The target is the ribonuclease toxin immunity protein CdiI from Roseateles chitosanitabidus.

Target sequence: MQIFPNVDSRVDEDWIVKEFFNYISEEDFVGCLSSIVNRDGCVLDEEYCLFPDLSPDGDFVGVKVGTFGNERIYSEAEFLVFLRAACGRYSEKHPEATVVISGLLSSMPWDASPGGLRSSCEF

Starting binder: NAEIERYAGKIANREHWYQKGIERRRRAGDDEENRRRIEKIRRELEEFLEKAMAKLRRMIEAALAQ

Here is the predicted structure of the unmutated complex.
């Protein structure tokens, strides 16, 4: 069951980040989330989430997200909206992961977004 | 140097994710497409490691020059 249902790459400008989160929700959401909050990033075959901290040969600002040969760079603020939405939707479908997800989000070293207690952020 | 150690840890974590992608393809089956994807993932990992290790060496050299 996908956490962002009905993604249509023809009309949804944010389809890349939504498909990325759909993919990791089926593979290893919590493991990928851990790598994301620490700005390590993750790569799983054709899906990836990359941060400039580790980039050896390219400078970019924000978060680089890719799926099936398509790539988009999101601002950190934009990415965090989708990250929080993905965490909320995943926690709804997997209540047993709620505590660990909340812990990972509260431990993030790179964002002090306004209203840090906001449990979800719709697009 | 804490920066060097953090970067080395990030390299190791990225290698783990590449290996996880390979494992996923092995579980999907032993056909030509999966073998081709595994080979591609290995090349991507090798390219990443080559570049990332070169950057790590430069960081170490810079720290030793101080």
């Amino acid at each position: 069951m996908q956490i962002f249902p009905n993604v249509d790459s023809r009309v949804d400008e944010d389809w890349i980040v939504k498909e990325f989160f759909n993919y990791i929700s089926e593979e290893d959401f919590v493991g990928c989330l851990s790598s994301i909050v620490n700005r390590d990033g993750c790569v799983l075959d054709e899906e990836y989430c990359l941060f400039p901290d580790l980039s050896p040969d390219g400078d970019f600002v924000g978060v680089k997200v890719g799926t099936f040969g398509n790539e988009r760079i999101y601002s950190e603020a934009e990415f965090l909206v989708f990250l929080r939405a993905a965490c909320g939707r995943y926690s709804e479908k997997h209540p047993e992961a709620t505590v660990v997800i909340s812990g990972l989000l509260s431990s993030m070293p790179w964002d002090a977004s306004p209203g840090g207690l906001r449990s979800s952020c719709e697009f | 140097n804490a920066e060097i150690e953090r970067y080395a840890g990030k390299i190791a974590n990225r290698e783990h994710w590449y290996q996880k992608g390979i494992e996923r393809r092995r579980r999907a089956g032993d056909d030509e497409e999966n073998r081709r994807r595994i080979e591609k993932i290995r090349r991507e990992l090798e390219e990443f490691l080559e570049k990332a290790m070169a950057k790590l060496r430069r960081m170490i050299e810079a720290a030793l020059a101080q």

Every structure and binding outcome here is computed, not measured.

## Round 1: Y7L+W17M+K20R

The binder's Y7 grips target L54, W17 lies against G31, C32, S35 and C42 through L44, and K20 pairs with D28. Is Y7L+W17M+K20R harmful or helpful?

Harmful, the prediction suggests, so the starting binder remains the working design. The variant has no reliable placement. Losing tryptophan's broad ring is a plausible cause, but the mutations cannot be judged separately.

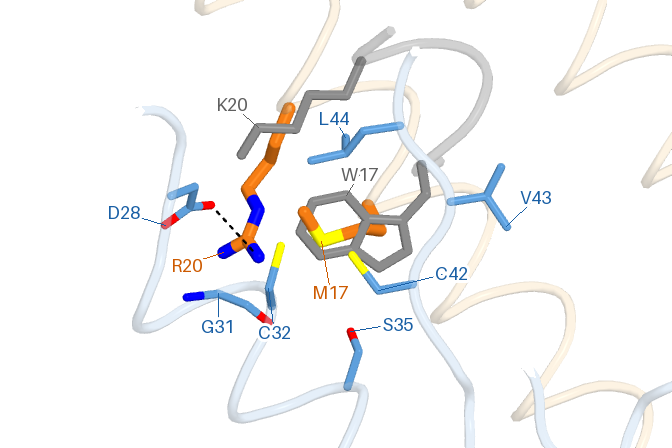
W17M and K20R near target D28, S35 and C42, with old side chains gray, new ones orange and target residues blue. Each close-up shows one of several predicted models, with close polar atoms joined by dashes; a bond that most other predictions lack is treated as absent in the text.

## Round 2: K10R

K10 forms a salt bridge with target D40, hydrogen-bonds to the N38 backbone and rests on L54. Is K10R worth synthesizing for tighter binding?

Probably not; predicted binding looks unchanged, and lysine stays. Arginine keeps the D40 bridge, adds one to D53 and shifts the backbone bond to R39. Either positive side chain seems to suit this acidic spot.

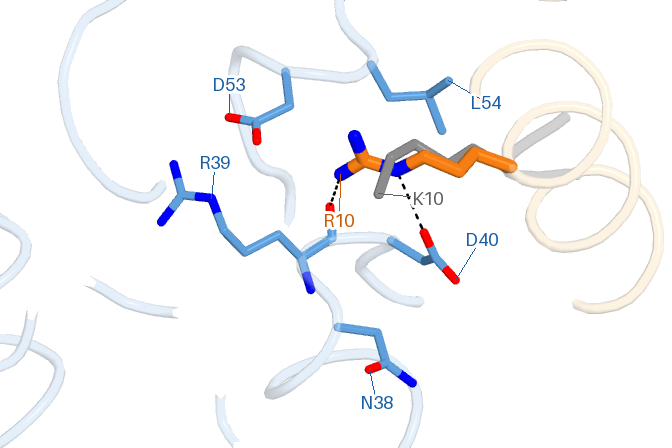
K10R beside target N38, R39, D40, D53 and L54.

## Round 3: I41H

I41, on the binder's second helix, leans against target D45. Does I41H bind at least as well as the working design?

No, it is predicted to fall short and is dropped. The model cannot place it with confidence. A polar ring may fit poorly where a branched hydrocarbon sat.

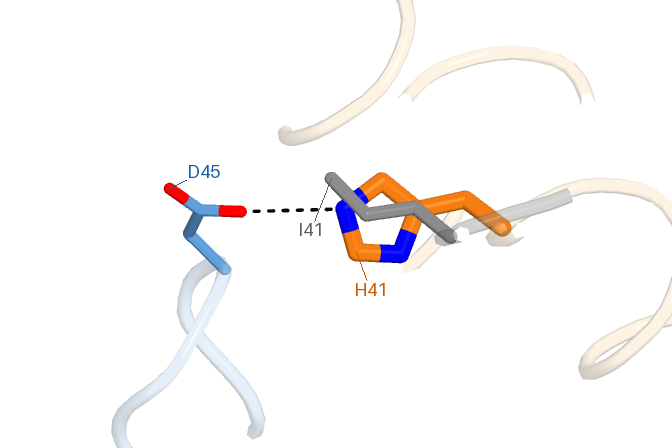
I41H next to target D45.

## Round 4: N13L+R27M+F48T

The binder's N13 hydrogen-bonds to target S35 and D40, R27 grazes E27, and F48 presses on L54. Does N13L+R27M+F48T hurt or help?

It apparently hurts predicted binding and is set aside, with no dependable pose to inspect. Leucine cannot make asparagine's side-chain hydrogen bonds, and threonine offers less surface than phenylalanine. Either loss could matter.

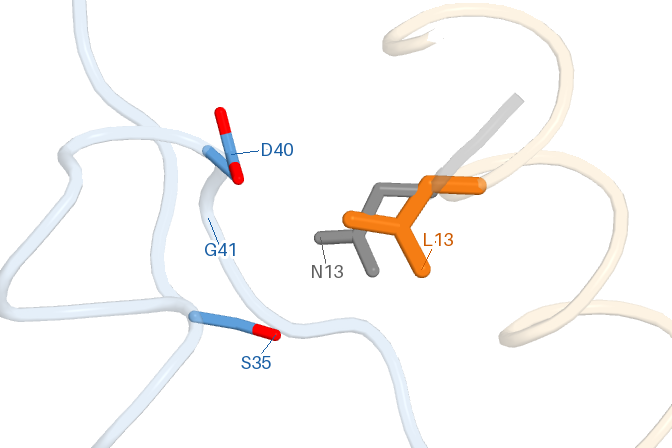
N13L near target S35, D40 and G41.

## Round 5: I11T

I11 only brushes target L54. Would I11T be worth making for a tighter binder?

Probably not; computed binding is about the same, so isoleucine remains. Threonine brushes L54 just as lightly, and some polar contacts come and go elsewhere. The position seems peripheral.

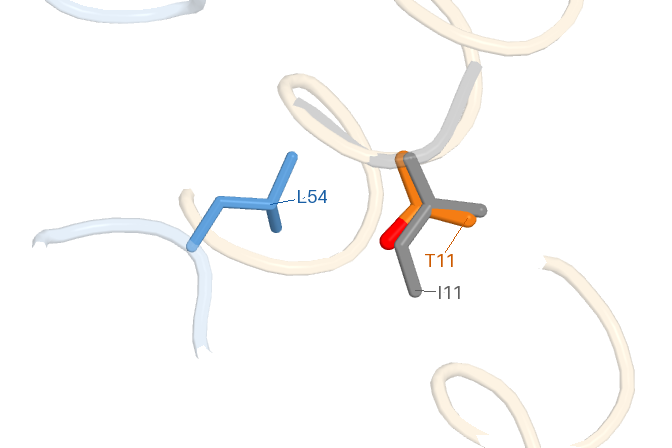
I11T beside target L54.

## Round 6: I41W

I41 still rests against target D45. If the working design is the bar, does I41W clear it?

No, the prediction puts it below, and it is discarded without a trustworthy pose. Like histidine, tryptophan brings a rigid ring, which may be the wrong shape here.

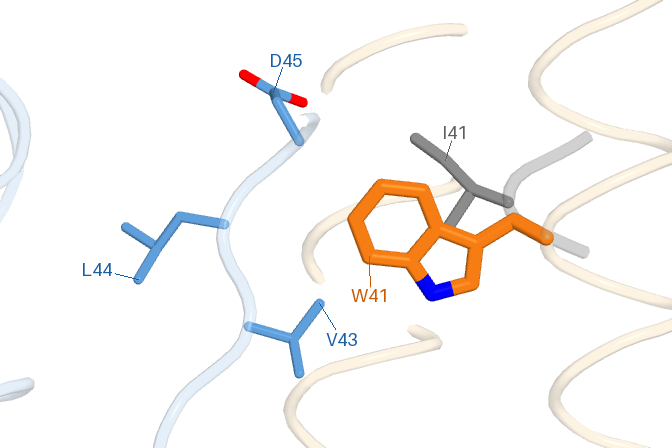
I41W near target V43, L44 and D45.

## Round 7: Q19E

Q19, on the first helix, has no lasting contact with the target. Is Q19E harmful or helpful?

Neither, according to the prediction, and glutamine is retained. Glutamate makes no lasting contact either, so its charge is probably too far from the target's acidic groups to matter.

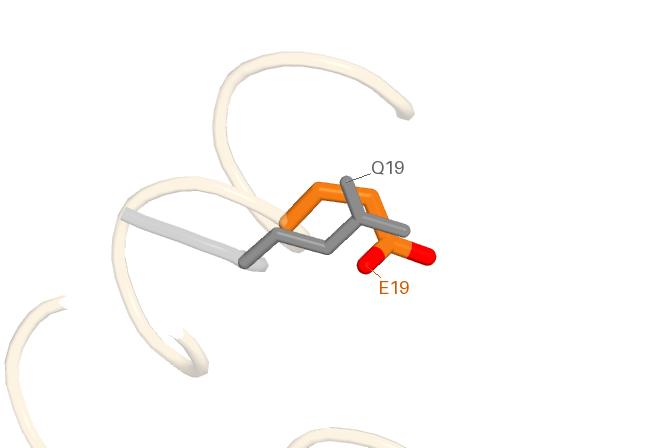
Q19E, with no target residue close enough to be drawn.

## Round 8: K51F

K51, on the second helix, touches target P56 and forms a salt bridge with D57. Is K51F worth synthesizing if the goal is tighter binding?

Yes, likely worth it: predicted binding improves greatly, and this becomes the working design. Phenylalanine gives up the bridge and lies across target L54, S55 and P56. The binder's R14 and K55 also gain hydrogen bonds to that loop's backbone. Covering leucine and proline is probably worth more than an exposed charge pair, which water weakens.

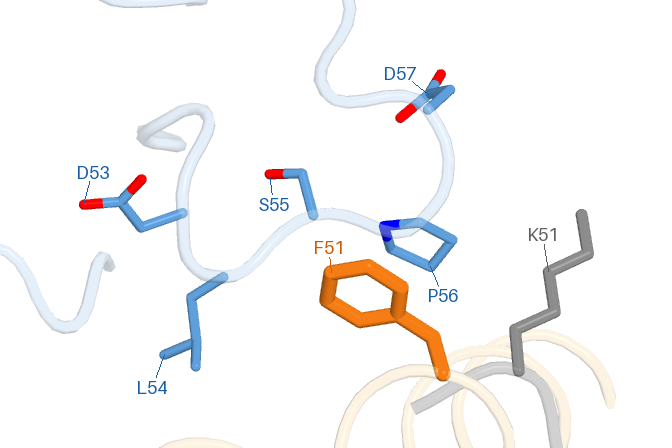
K51F against the target loop from D53 to D57.

## Round 9: F51V

F51 now spans target L54, S55 and P56. Is F51V at least as good as the working design?

Yes, it is predicted to match it, though without a gain, so phenylalanine stays. Valine touches only P56, while the binder's R14 trades its L54 contacts for a bridge to target D57. A nonpolar group against P56 may be what counts, with the ring optional.

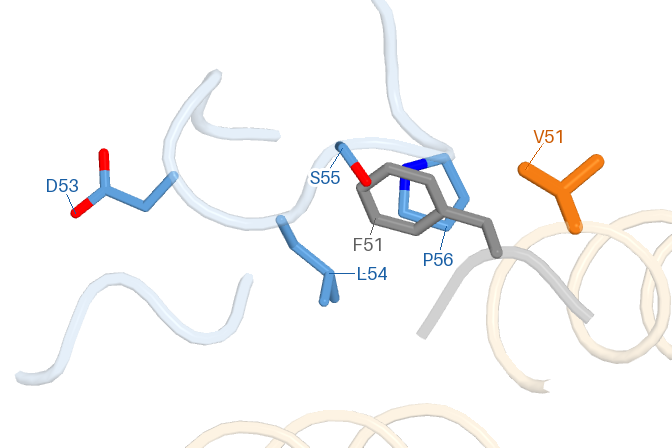
F51V beside target D53, L54, S55 and P56.

## Round 10: R25K

R25 lies against target D45 and forms salt bridges with both D45 and E46. Does R25K harm or help?

It apparently harms modelled binding, so arginine is kept. Lysine bridges only D45. The charge is the same, but arginine's wide, forked tip is probably better at engaging neighbouring acids together.

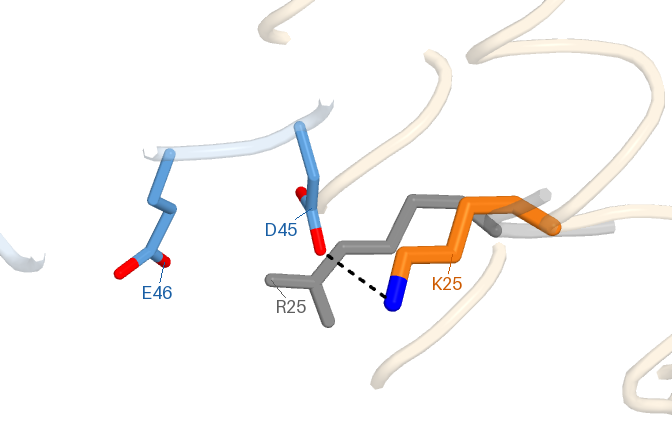
R25K facing target D45 and E46.

## Round 11: F48G

F48 presses on target L54. Is the F48G variant worth making for stronger binding?

No, it is predicted to bind far worse and is rejected. No convincing pose emerges. Glycine removes the ring that covered L54, and its flexibility may also loosen the second helix.

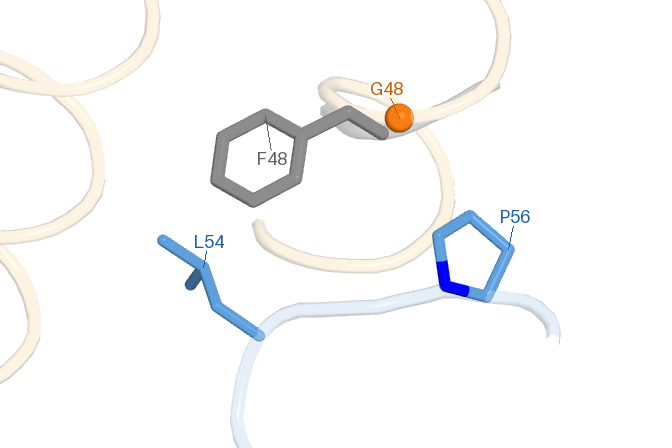
F48G near target L54 and P56.

## Round 12: R14L

R14 hydrogen-bonds to the backbone of target D40 and L54, and also rests on L54. Does R14L meet the standard of the working design?

Yes, and surpasses it in the prediction, so it is carried forward. Leucine gives up those bonds and nestles among target G41, C42, L50 and L54. This largely nonpolar patch likely prefers a compact hydrocarbon to a charge that is costly to bury.

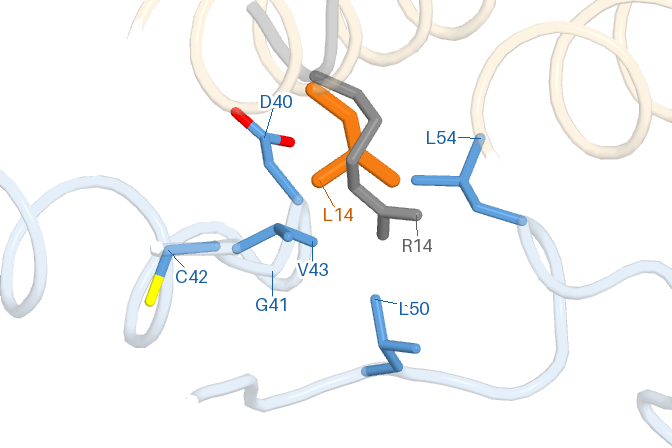
R14L among target G41, C42, L50 and L54.

## Round 13: G21A

G21, a turn along the helix from W17, makes no consistent target contact. Is G21A harmful or helpful?

Helpful, by the prediction, and it joins the working design. The new methyl group meets target L44, although the binder's K20 loses its bridge to D28. Alanine probably fills a small gap, and it also favors a helix more than glycine does.

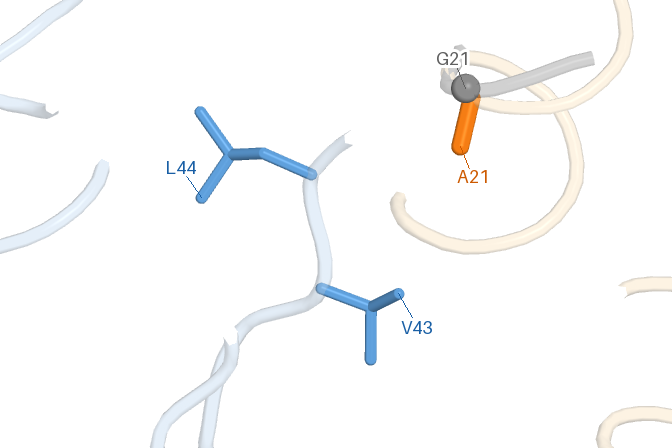
G21A beside target V43 and L44.

## Round 14: K10Y

K10 still bridges target D40, bonds to the N38 backbone and touches L54. Would K10Y repay synthesis with tighter binding?

No, its computed binding is much weaker, and lysine stays. Tyrosine touches all three residues but makes neither the bridge nor the hydrogen bond, and the binder's L14 loses contact with L54. Since arginine was tolerated, positive charge beside D40 looks important.

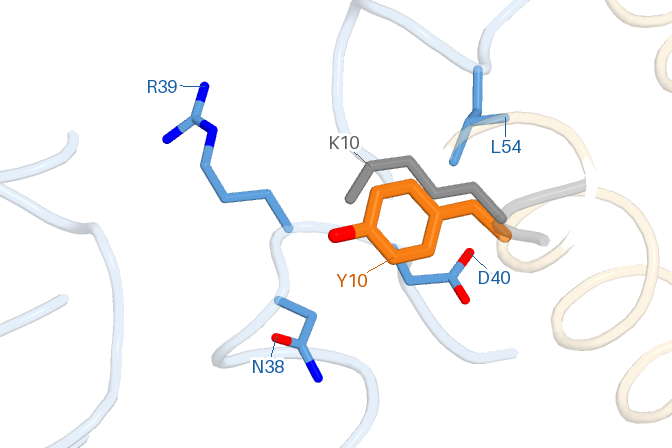
K10Y near target N38, R39, D40 and L54.

## Round 15: F48S

F48 continues to cover target L54. Does F48S hold its own against the working design?

No, it falls far short in the prediction and is dropped. Serine scarcely reaches target L54 and P56, and the binder's L14 loses C42 and L50. Together with the glycine result, this suggests that the large ring supports a whole nonpolar cluster.

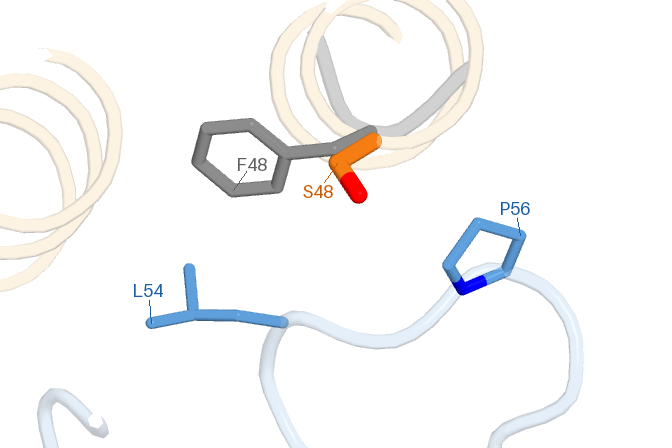
F48S near target L54 and P56.

## Round 16: R26E+R37H+I41L

The binder's R26 has no persistent target contact, R37 bridges target E46, and I41 by now only skims D45. Is R26E+R37H+I41L harmful or helpful?

Helpful, the model indicates, and all three are adopted. H37 lies against target D45 and E46, hydrogen-bonding to both the side chain and backbone of D45. L41 lightly touches V43 and D45, while E26 stays clear. The histidine bonds may contribute, as may the helix-friendly leucine, but no mutation was tested alone.

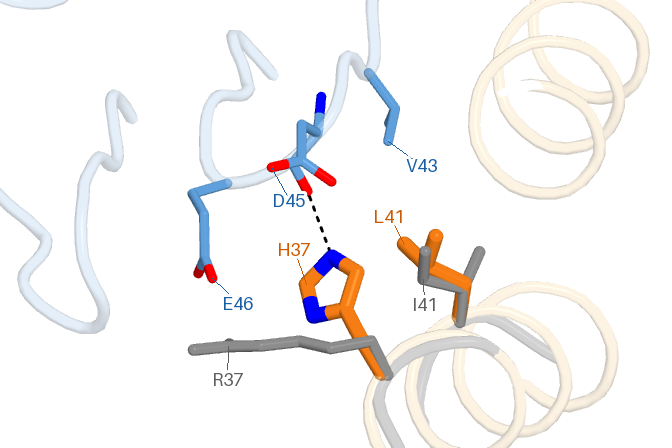
R37H and I41L beside target V43, D45 and E46.

## What does this target want?

The best design overall carries R14L+G21A+R26E+R37H+I41L+K51F and is predicted, with a confident interface, to bind far better than the start.

Final binder: NAEIERYAGKIANLEHWYQKAIERRERAGDDEENRRHIEKLRRELEEFLEFAMAKLRRMIEAALAQ

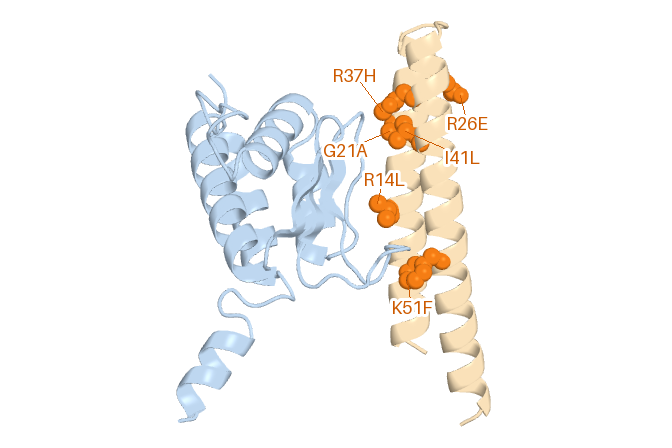
The final complex, with the target pale blue, the binder pale orange and side chains changed from the start as orange spheres.

The predictions favor nonpolar cover for the target's C42, L50, L54 and P56. On the binder, that means leucine at 14, a large ring at 48, and phenylalanine or valine at 51. Alanine at 21 suits target L44. W17 spreads over the neighbouring surface, though it was never changed alone.

Around that core, they favor well-matched partners for the target's acids: lysine or arginine at binder position 10 for D40, and arginine at 25 for D45 and E46. N13 and H37 supply hydrogen bonds whose separate value is untested. Positions 11 and 19 appear tolerant of the mild changes tried.

The models argue against small residues at 48, tyrosine at 10, lysine at 25, and histidine or tryptophan at 41. Even on this acidic target, they prefer hydrocarbon to positive charge at 14 and 51, where the binder meets nonpolar surface.